# Substitutions in a nanobody designed against a bacterial SRPBCC family protein

Target, a bacterial SRPBCC family protein: MKTFDVQSVSIDKAAAAVFDFVSKPANLPKWTNAFERADDETADLVTPNGVAPIKLNTVTDADRGTVDWYMTFPDGSEGVSFSRVTPNGDNGAVYSFVLMAPPVPLEALEGTLSAQMELLANELISLKGQLEA

Starting nanobody (numbered sequentially, not by an antibody scheme): QVQLQESGGGLVQPGGSLRLSCAASGFVSRILVMSWVRQAPGEGREWVSAIYLRGEFAYYADSVKGRFTIARDNVKNTLYLLMDSLKSDDTAVYYCARLVRDEEEKTYEFIWGQGTQVTVSS

Modelled complex:
């Protein structure tokens, strides 16, 4: 049973431009399906069961190209997502994303992670499209 | 005020198909999610399928993936659930729902339909 997933997308845009876009929390609603609003401290996460207000800590490192998110849900549980922008020539980049399964019983995990994997795949396609336009 | 009305339920044999419809009347300024949720007798509500309006991305509960298809028609303001390969476990009241943003109150809320009964029985 998978407890994580790693997805990537190639983007025909310089790594610095990709990093600048993905590192800003206010841009999350522009390319993700899951975020209705986000800033440096909080976000509104859209789920089929409603909107969850979360604490959001965005940790970036421009030299390494990393953009990591640390989330605290209303029930006090925590989630993480890790990503990296890697140069791919002067005018291209690879954006990789590690999706971690939430801390739930294994029986409930499969459906939740599977839904999140499908969302991520569509979100990465949207990111690529916006940055290449 | 938005009102939601489901239709298309009924009695069907295992392996059969049904198409549920959810017509909406009224107007809401912003819809975030449209969904189908079901409730079997004596059980809690179980989400079935949803469309995120941003990007029009659809997804499904594992129990129905590959058998059910969610779709919408913006012209008719109607949400559909196409159900194939029905099983007795699919017997439930099916509700459509919308998650909306009330910009005036700065709140999020669900708007629910009345439900339509689906019975899968030999």
């Amino acid at each position: 049973m998978k407890t994580f997933d790693v997805q990537s997308v190639s983007i025909d845009k310089a790594a610095a431009a990709v990093f600048d876009f993905v590192s800003k929390p206010a841009n999350l609603p522009k390319w993700t399906n899951a975020f209705e609003r986000a800033d440096d401290e909080t976000a509104d996460l859209v789920t089929p069961n409603g909107v969850a207000p979360i604490k959001l800590n965005t940790v970036t490192d421009a030299d390494r190209g990393t953009v990591d998110w640390y989330m605290t849900f209303p029930d006090g549980s925590e989630g993480v997502s890790f990503s990296r922008v890697t140069p791919n020539g002067d005018n291209g980049a690879v954006y990789s994303f590690v999706l971690m399964a939430p801390p739930v019983p294994l029986e409930a995990l499969e459906g939740t992670l599977s839904a999140q994997m499908e969302l991520l795949a569509n979100e990465l396609i949207s990111l690529k499209g916006q940055l290449e336009a | 005020q938005v009102q939601l009305q489901e239709s298309g339920g009924g009695l069907v044999q295992p392996g059969g198909s049904l198409r549920l419809s959810c017509a909406a009347s009224g107007f809401v300024s912003r819809i975030l999610v449209m969904s189908w949720v079901r409730q079997a007798p004596g059980e809690g509500r179980e989400w079935v399928s949803a469309i995120y309006l941003r990007g029009e991305f659809a997804y499904y509960a594992d129990s129905v993936k590959g058998r059910f298809t969610i779709a919408r028609d913006n012209v008719k303001n109607t949400l559909y659930l196409l159900m194939d390969s029905l099983k007795s476990d699919d017997t439930a009241v099916y509700y459509c729902a919308r998650l909306v943003r009330d910009e005036e109150e700065k709140t999020y809320e669900f708007i629910w339909g009345q439900g339509t009964q689906v019975t899968v029985s030999s």

All structures and outcomes here were computed, with each verdict resting on the score of a predicted interface rather than on an experiment.

## Y108N

With Y108N in CDR3, computed binding fell sharply. In the parent, the best design so far, Tyr108 lay against target Glu36, Asp44 and Val51 and hydrogen-bonded to Asp44. The variant could not be placed reliably on the target, perhaps because asparagine is too small to cover that patch.

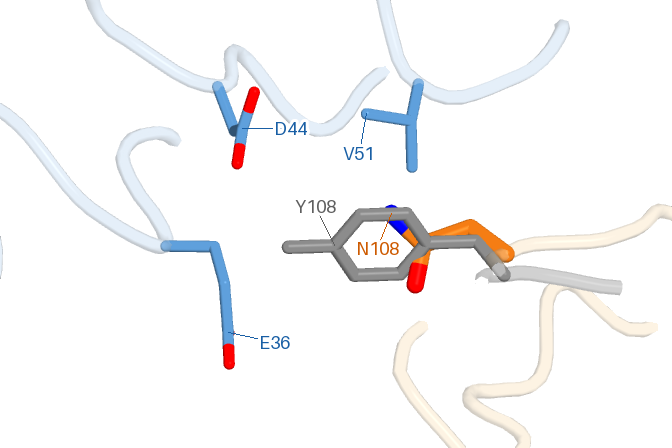
Y108N beside target Glu36, Asp44 and Val51, with the old side chain gray, the new one orange and target residues blue. Dashes in these pictures mark polar contacts in a single prediction; the description keeps to bonds found in a majority of the models.

## L32T/L99D

L32T/L99D scored far below the parent. Leu32 in CDR1 had touched target Glu36 and Val46, and Leu99 in CDR3 had covered Gly50 and Val51. No dependable complex emerged. Polar side chains probably suit these valines poorly, although neither substitution was tested alone.

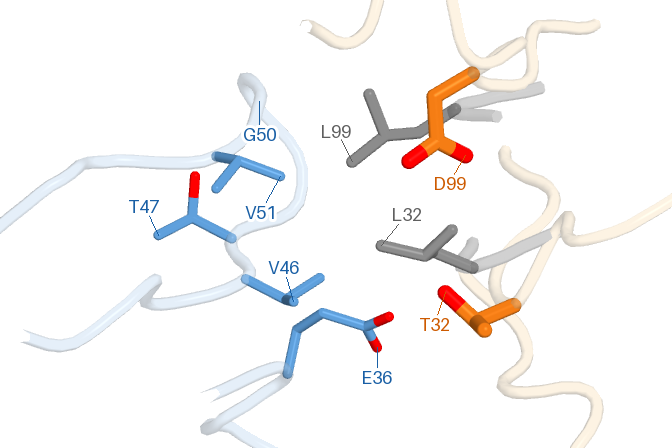
L32T/L99D laid onto the parent's pose, near target Glu36, Val46, Gly50 and Val51.

## G55R

G55R in CDR2 came out ahead in the prediction. Gly55 had only grazed target Asn33. Arg55 hydrogen-bonded to the backbone of target Pro29, Lys30 and Thr32, rested against Trp31, and bonded to Asn33 through its own backbone. These gains apparently outweighed a lost contact between binder Tyr52 and target Leu119. This variant became the parent.

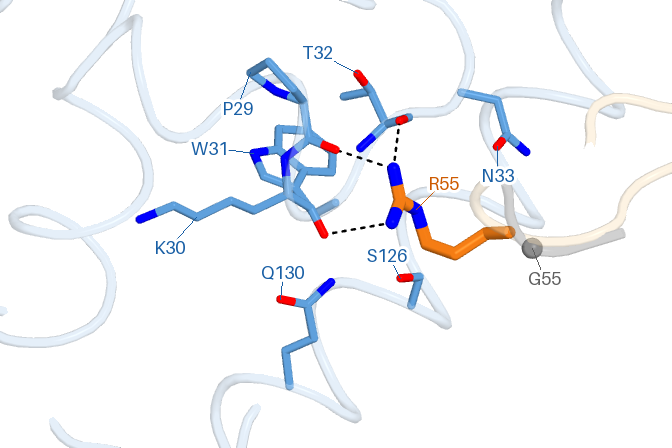
G55R with target Pro29, Lys30, Trp31, Thr32 and Asn33.

## S35D

By the score, S35D in CDR1 was far inferior. Ser35 had made only glancing contact with target Pro48, and the variant's placement was uncertain. So slight a contact explains little, though burying a charge near the proline may have been costly.

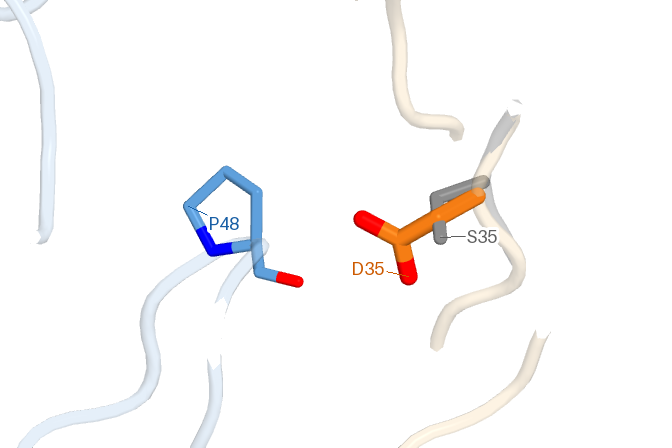
S35D laid onto the parent's pose, beside target Pro48.

## R54H/L99M

R54H/L99M finished far behind in the prediction. Arg54 in CDR2 had formed a salt bridge with target Glu36 and a hydrogen bond to its backbone, while Leu99 had met Gly50 and Val51. Histidine is shorter than arginine and mostly neutral, and methionine is more flexible than leucine. With no trustworthy pose, either could have been responsible.

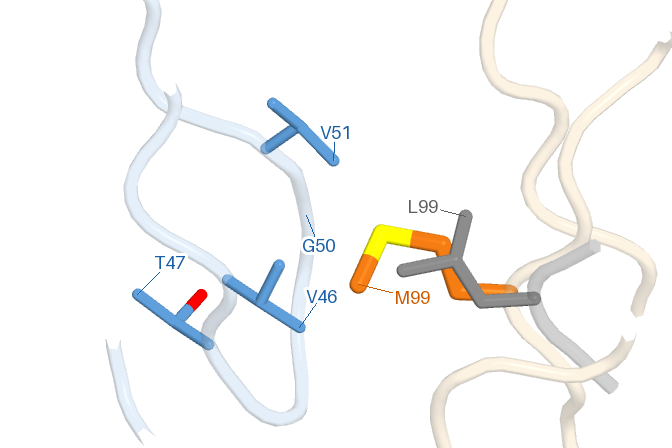
L99M near target Val46, Thr47, Gly50 and Val51.

## Y108H

Y108H sent computed binding steeply down. His108 kept the tyrosine's contact with target Val51 but lost those with Glu36 and Asp44, including the hydrogen bond. A smaller, more polar ring seemed unable to span the same surface.

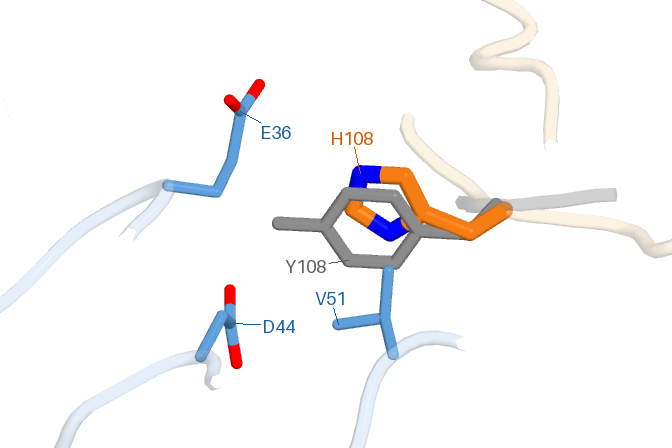
Y108H with target Glu36, Asp44 and Val51.

## R30Q

The CDR1 variant R30Q scored far below the parent. Arg30 had made a salt bridge with target Glu36, which neutral glutamine cannot reproduce. The variant had no convincing docked position, suggesting that this charge pair helped anchor the loop.

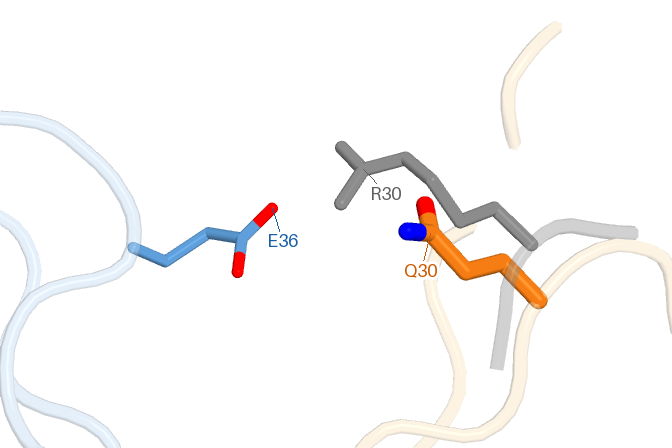
R30Q beside target Glu36.

## I31V/R54K

With I31V/R54K, computed binding went up. Neither isoleucine nor valine at CDR1 position 31 touched the target consistently. Lys54 exchanged the arginine's bonds to target Glu36 for hydrogen bonds to the backbone of Pro29, Thr32 and Phe35. Binder Tyr52 also regained target Leu119, and binder Arg55 gained a hydrogen bond to Ser126.

Lysine's compact ammonium group may fit well among backbone carbonyls, but an indirect contribution from Val31 could not be excluded. Both substitutions were carried forward.

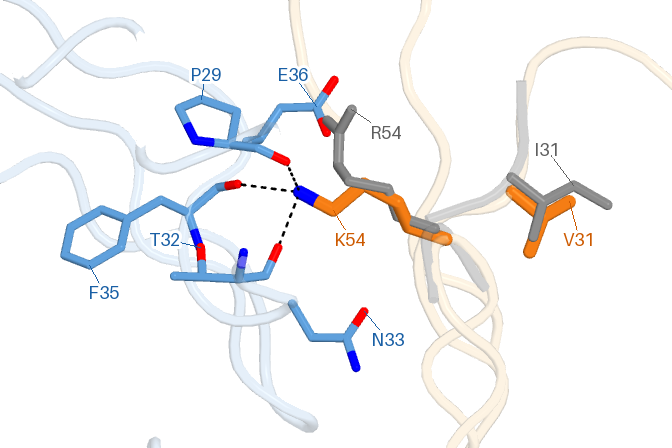
I31V/R54K with target Pro29, Thr32, Phe35 and Glu36.

## Y59W/L99Y

Y59W/L99Y proved much inferior by the score. Tyr59 in CDR2 had rested on target Pro48 and Ala115, and Leu99 on Gly50 and Val51. Both replacements added bulk, so crowding was plausible, but the prediction gave no reliable arrangement in which to check it.

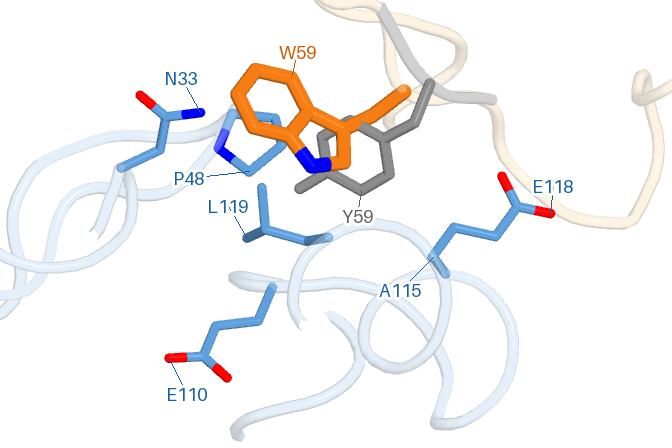
Y59W laid onto the parent's pose, near target Pro48, Ala115, Glu118 and Leu119.

## K54R/R55I

K54R/R55I came out far behind in the prediction. Arg54 kept the lysine's backbone partners and added a salt bridge to target Glu36. Ile55 merely leaned on target Asn33, losing the arginine's hydrogen bonds to Lys30, Asn33 and Ser126. Binder Tyr52 also lost its bond to target Val46 and its contact with Leu119. Since earlier parents had carried Arg54, the nonpolar isoleucine was the likelier cause, though it was not isolated.

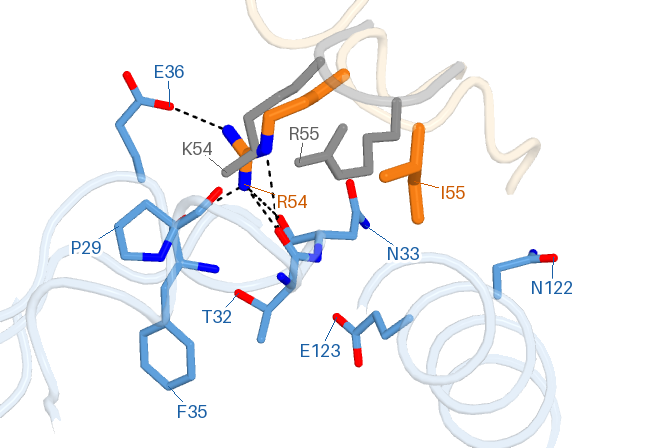
K54R/R55I with target Pro29, Thr32, Asn33, Phe35 and Glu36.

## K54Y

After K54Y, computed binding dropped a long way. Tyr54 touched target Lys30 and hydrogen-bonded to its backbone and to Asn33, but gave up the lysine's bonds to Pro29, Thr32 and Phe35. Binder Arg55 settled against target Ser126, while binder Tyr52 lost Leu119. A neutral ring appeared a poor replacement for a positive group among those carbonyls.

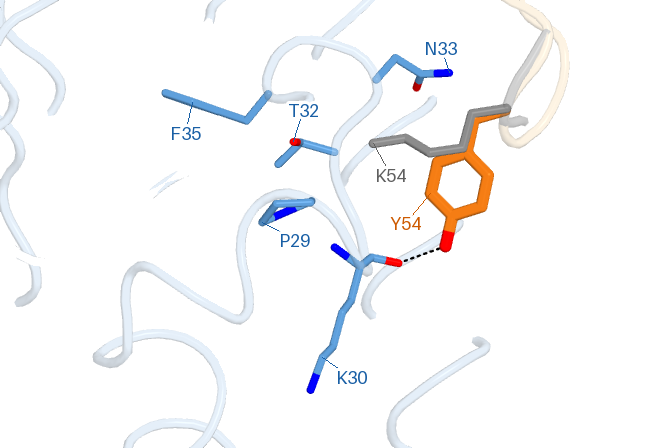
K54Y near target Pro29, Lys30, Thr32, Asn33 and Phe35.

## Y59F/Y108L

Y59F/Y108L scored far below the parent. Phe59 preserved the contacts with target Pro48 and Ala115, whereas Leu108 kept Val51 and lost Glu36 and Asp44. The resemblance to Y108H pointed toward position 108, although removing the Tyr59 hydroxyl may also have mattered.

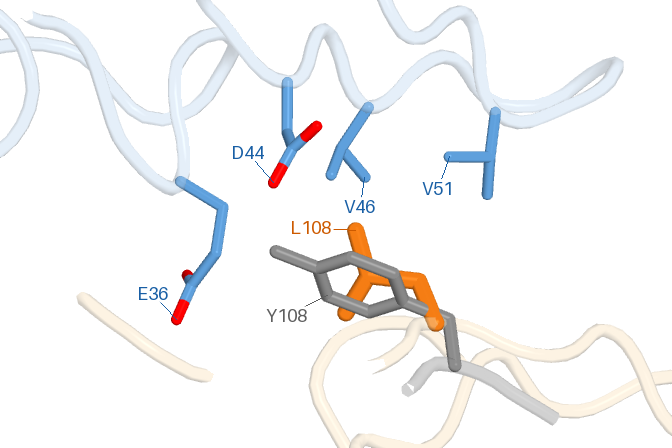
Y108L with target Glu36, Asp44, Val46 and Val51.

## Y52N/F57Y

The CDR2 pair Y52N/F57Y was far inferior by the score. Tyr52 had contacted target Asn33, Val46 and Leu119 and hydrogen-bonded to the Val46 backbone. Phe57 had lain along target helix residues Glu118, Leu119 and Asn122. The variant's pose was uncertain. Losing a central ring could explain this, as could adding a hydroxyl against the helix.

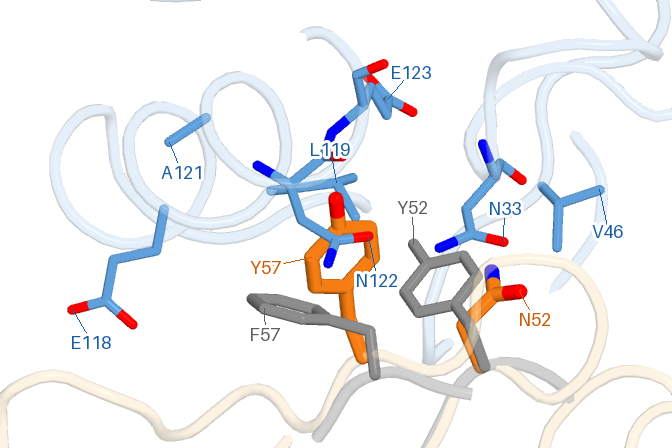
Y52N/F57Y laid onto the parent's pose, near target Asn33, Val46, Glu118, Leu119 and Asn122.

## R55Y

R55Y scored about level with the parent. Tyr55 retained the hydrogen bonds to the target's Lys30 backbone and Asn33, bonded to Gln130 instead of Ser126, and lay along Lys30 through Asn33. A different long hydrogen-bond donor could apparently do a similar job. The parent kept Arg55.

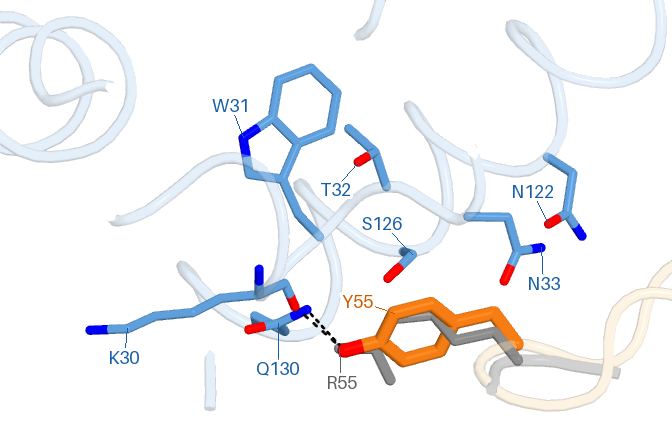
R55Y with target Lys30, Trp31, Thr32, Asn33, Ser126 and Gln130.

## R30N/Y59W

R30N/Y59W came out behind in the prediction. Asn30 made no lasting contact in place of the salt bridge to target Glu36, while Trp59 still touched Pro48 and Ala115. The missing charge was a plausible cause, as with R30Q, but the tryptophan's share remained unknown.

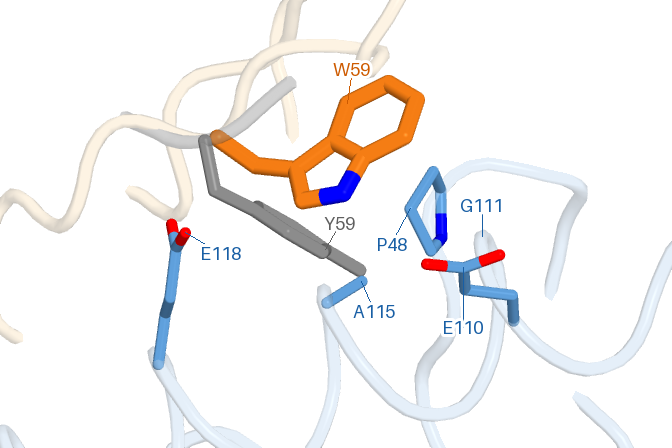
Y59W near target Pro48, Ala115 and Glu118.

## F110L

F110L in CDR3 raised computed binding. Leu110 touched target Asn49, just as phenylalanine had. Elsewhere, binder Val33 gained contact with target Pro48, while binder Tyr52 lost its hydrogen bond to Val46 and Tyr108 no longer lay against Asp44. The smaller side chain may have let the target loop settle differently, but the contacts did not clearly explain the gain. The substitution was kept.

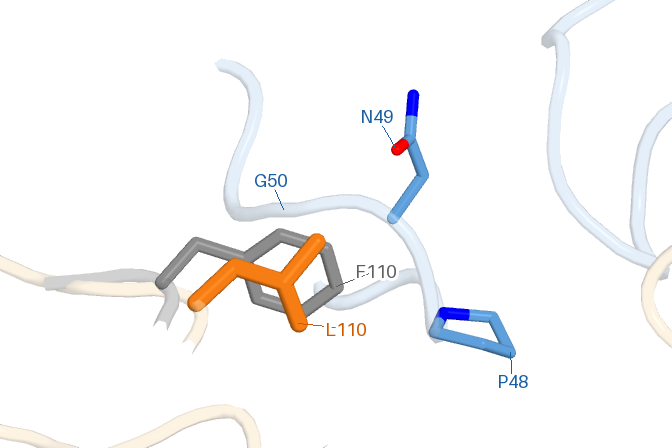
F110L beside target Pro48, Asn49 and Gly50.

## K54P/L99R

K54P/L99R scored far below the parent. Proline could not supply the lysine's hydrogen bonds to target Pro29, Thr32 and Phe35, and arginine brought a charge where leucine had covered Gly50 and Val51. No credible complex was predicted, and either substitution might account for that.

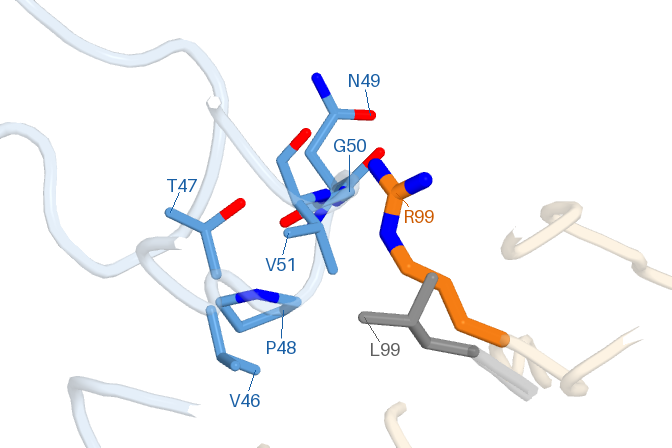
L99R laid onto the parent's pose, near target Val46, Pro48, Gly50 and Val51.

## The final design

The best design carried I31V/R54K/G55R/F110L and scored far above the start, with a confidently predicted interface.

Final sequence: QVQLQESGGGLVQPGGSLRLSCAASGFVSRVLVMSWVRQAPGEGREWVSAIYLKREFAYYADSVKGRFTIARDNVKNTLYLLMDSLKSDDTAVYYCARLVRDEEEKTYELIWGQGTQVTVSS

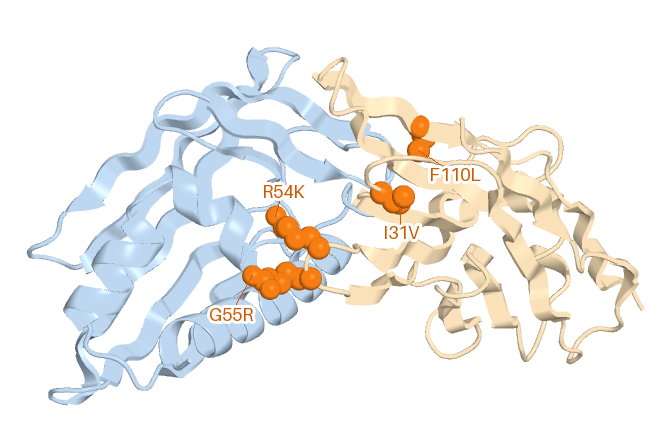
The final complex, with the target pale blue, the binder pale orange and side chains that differ from the start as orange spheres.

## What this target wants from a binder

The predictions favored hydrogen-bond donors facing the target backbone from Pro29 to Phe35. Lysine served at binder position 54, where it arrived together with Val31, and arginine or tyrosine served at 55. Nearby, target Glu36 appeared to want a positive partner at binder position 30.

Around target Val46 through Val51, the predictions favored nonpolar and aromatic cover from binder Leu32, Val33, Trp47, Leu99 and Tyr108, with leucine preferred to phenylalanine at 110. Binder Tyr52 linked this region to target Leu119, while Phe57, Tyr59 and Lys65 met the same helix, the last through a salt bridge to Glu118. Many of these positions were changed only in pairs or not at all, so their individual needs remained uncertain.

The clearest things to avoid, by the score, were shrinking binder Tyr108, neutralizing Arg30, and placing tyrosine at 54 or aspartate at 35. Every variant that replaced Leu99 also fell far behind, though each carried a second substitution.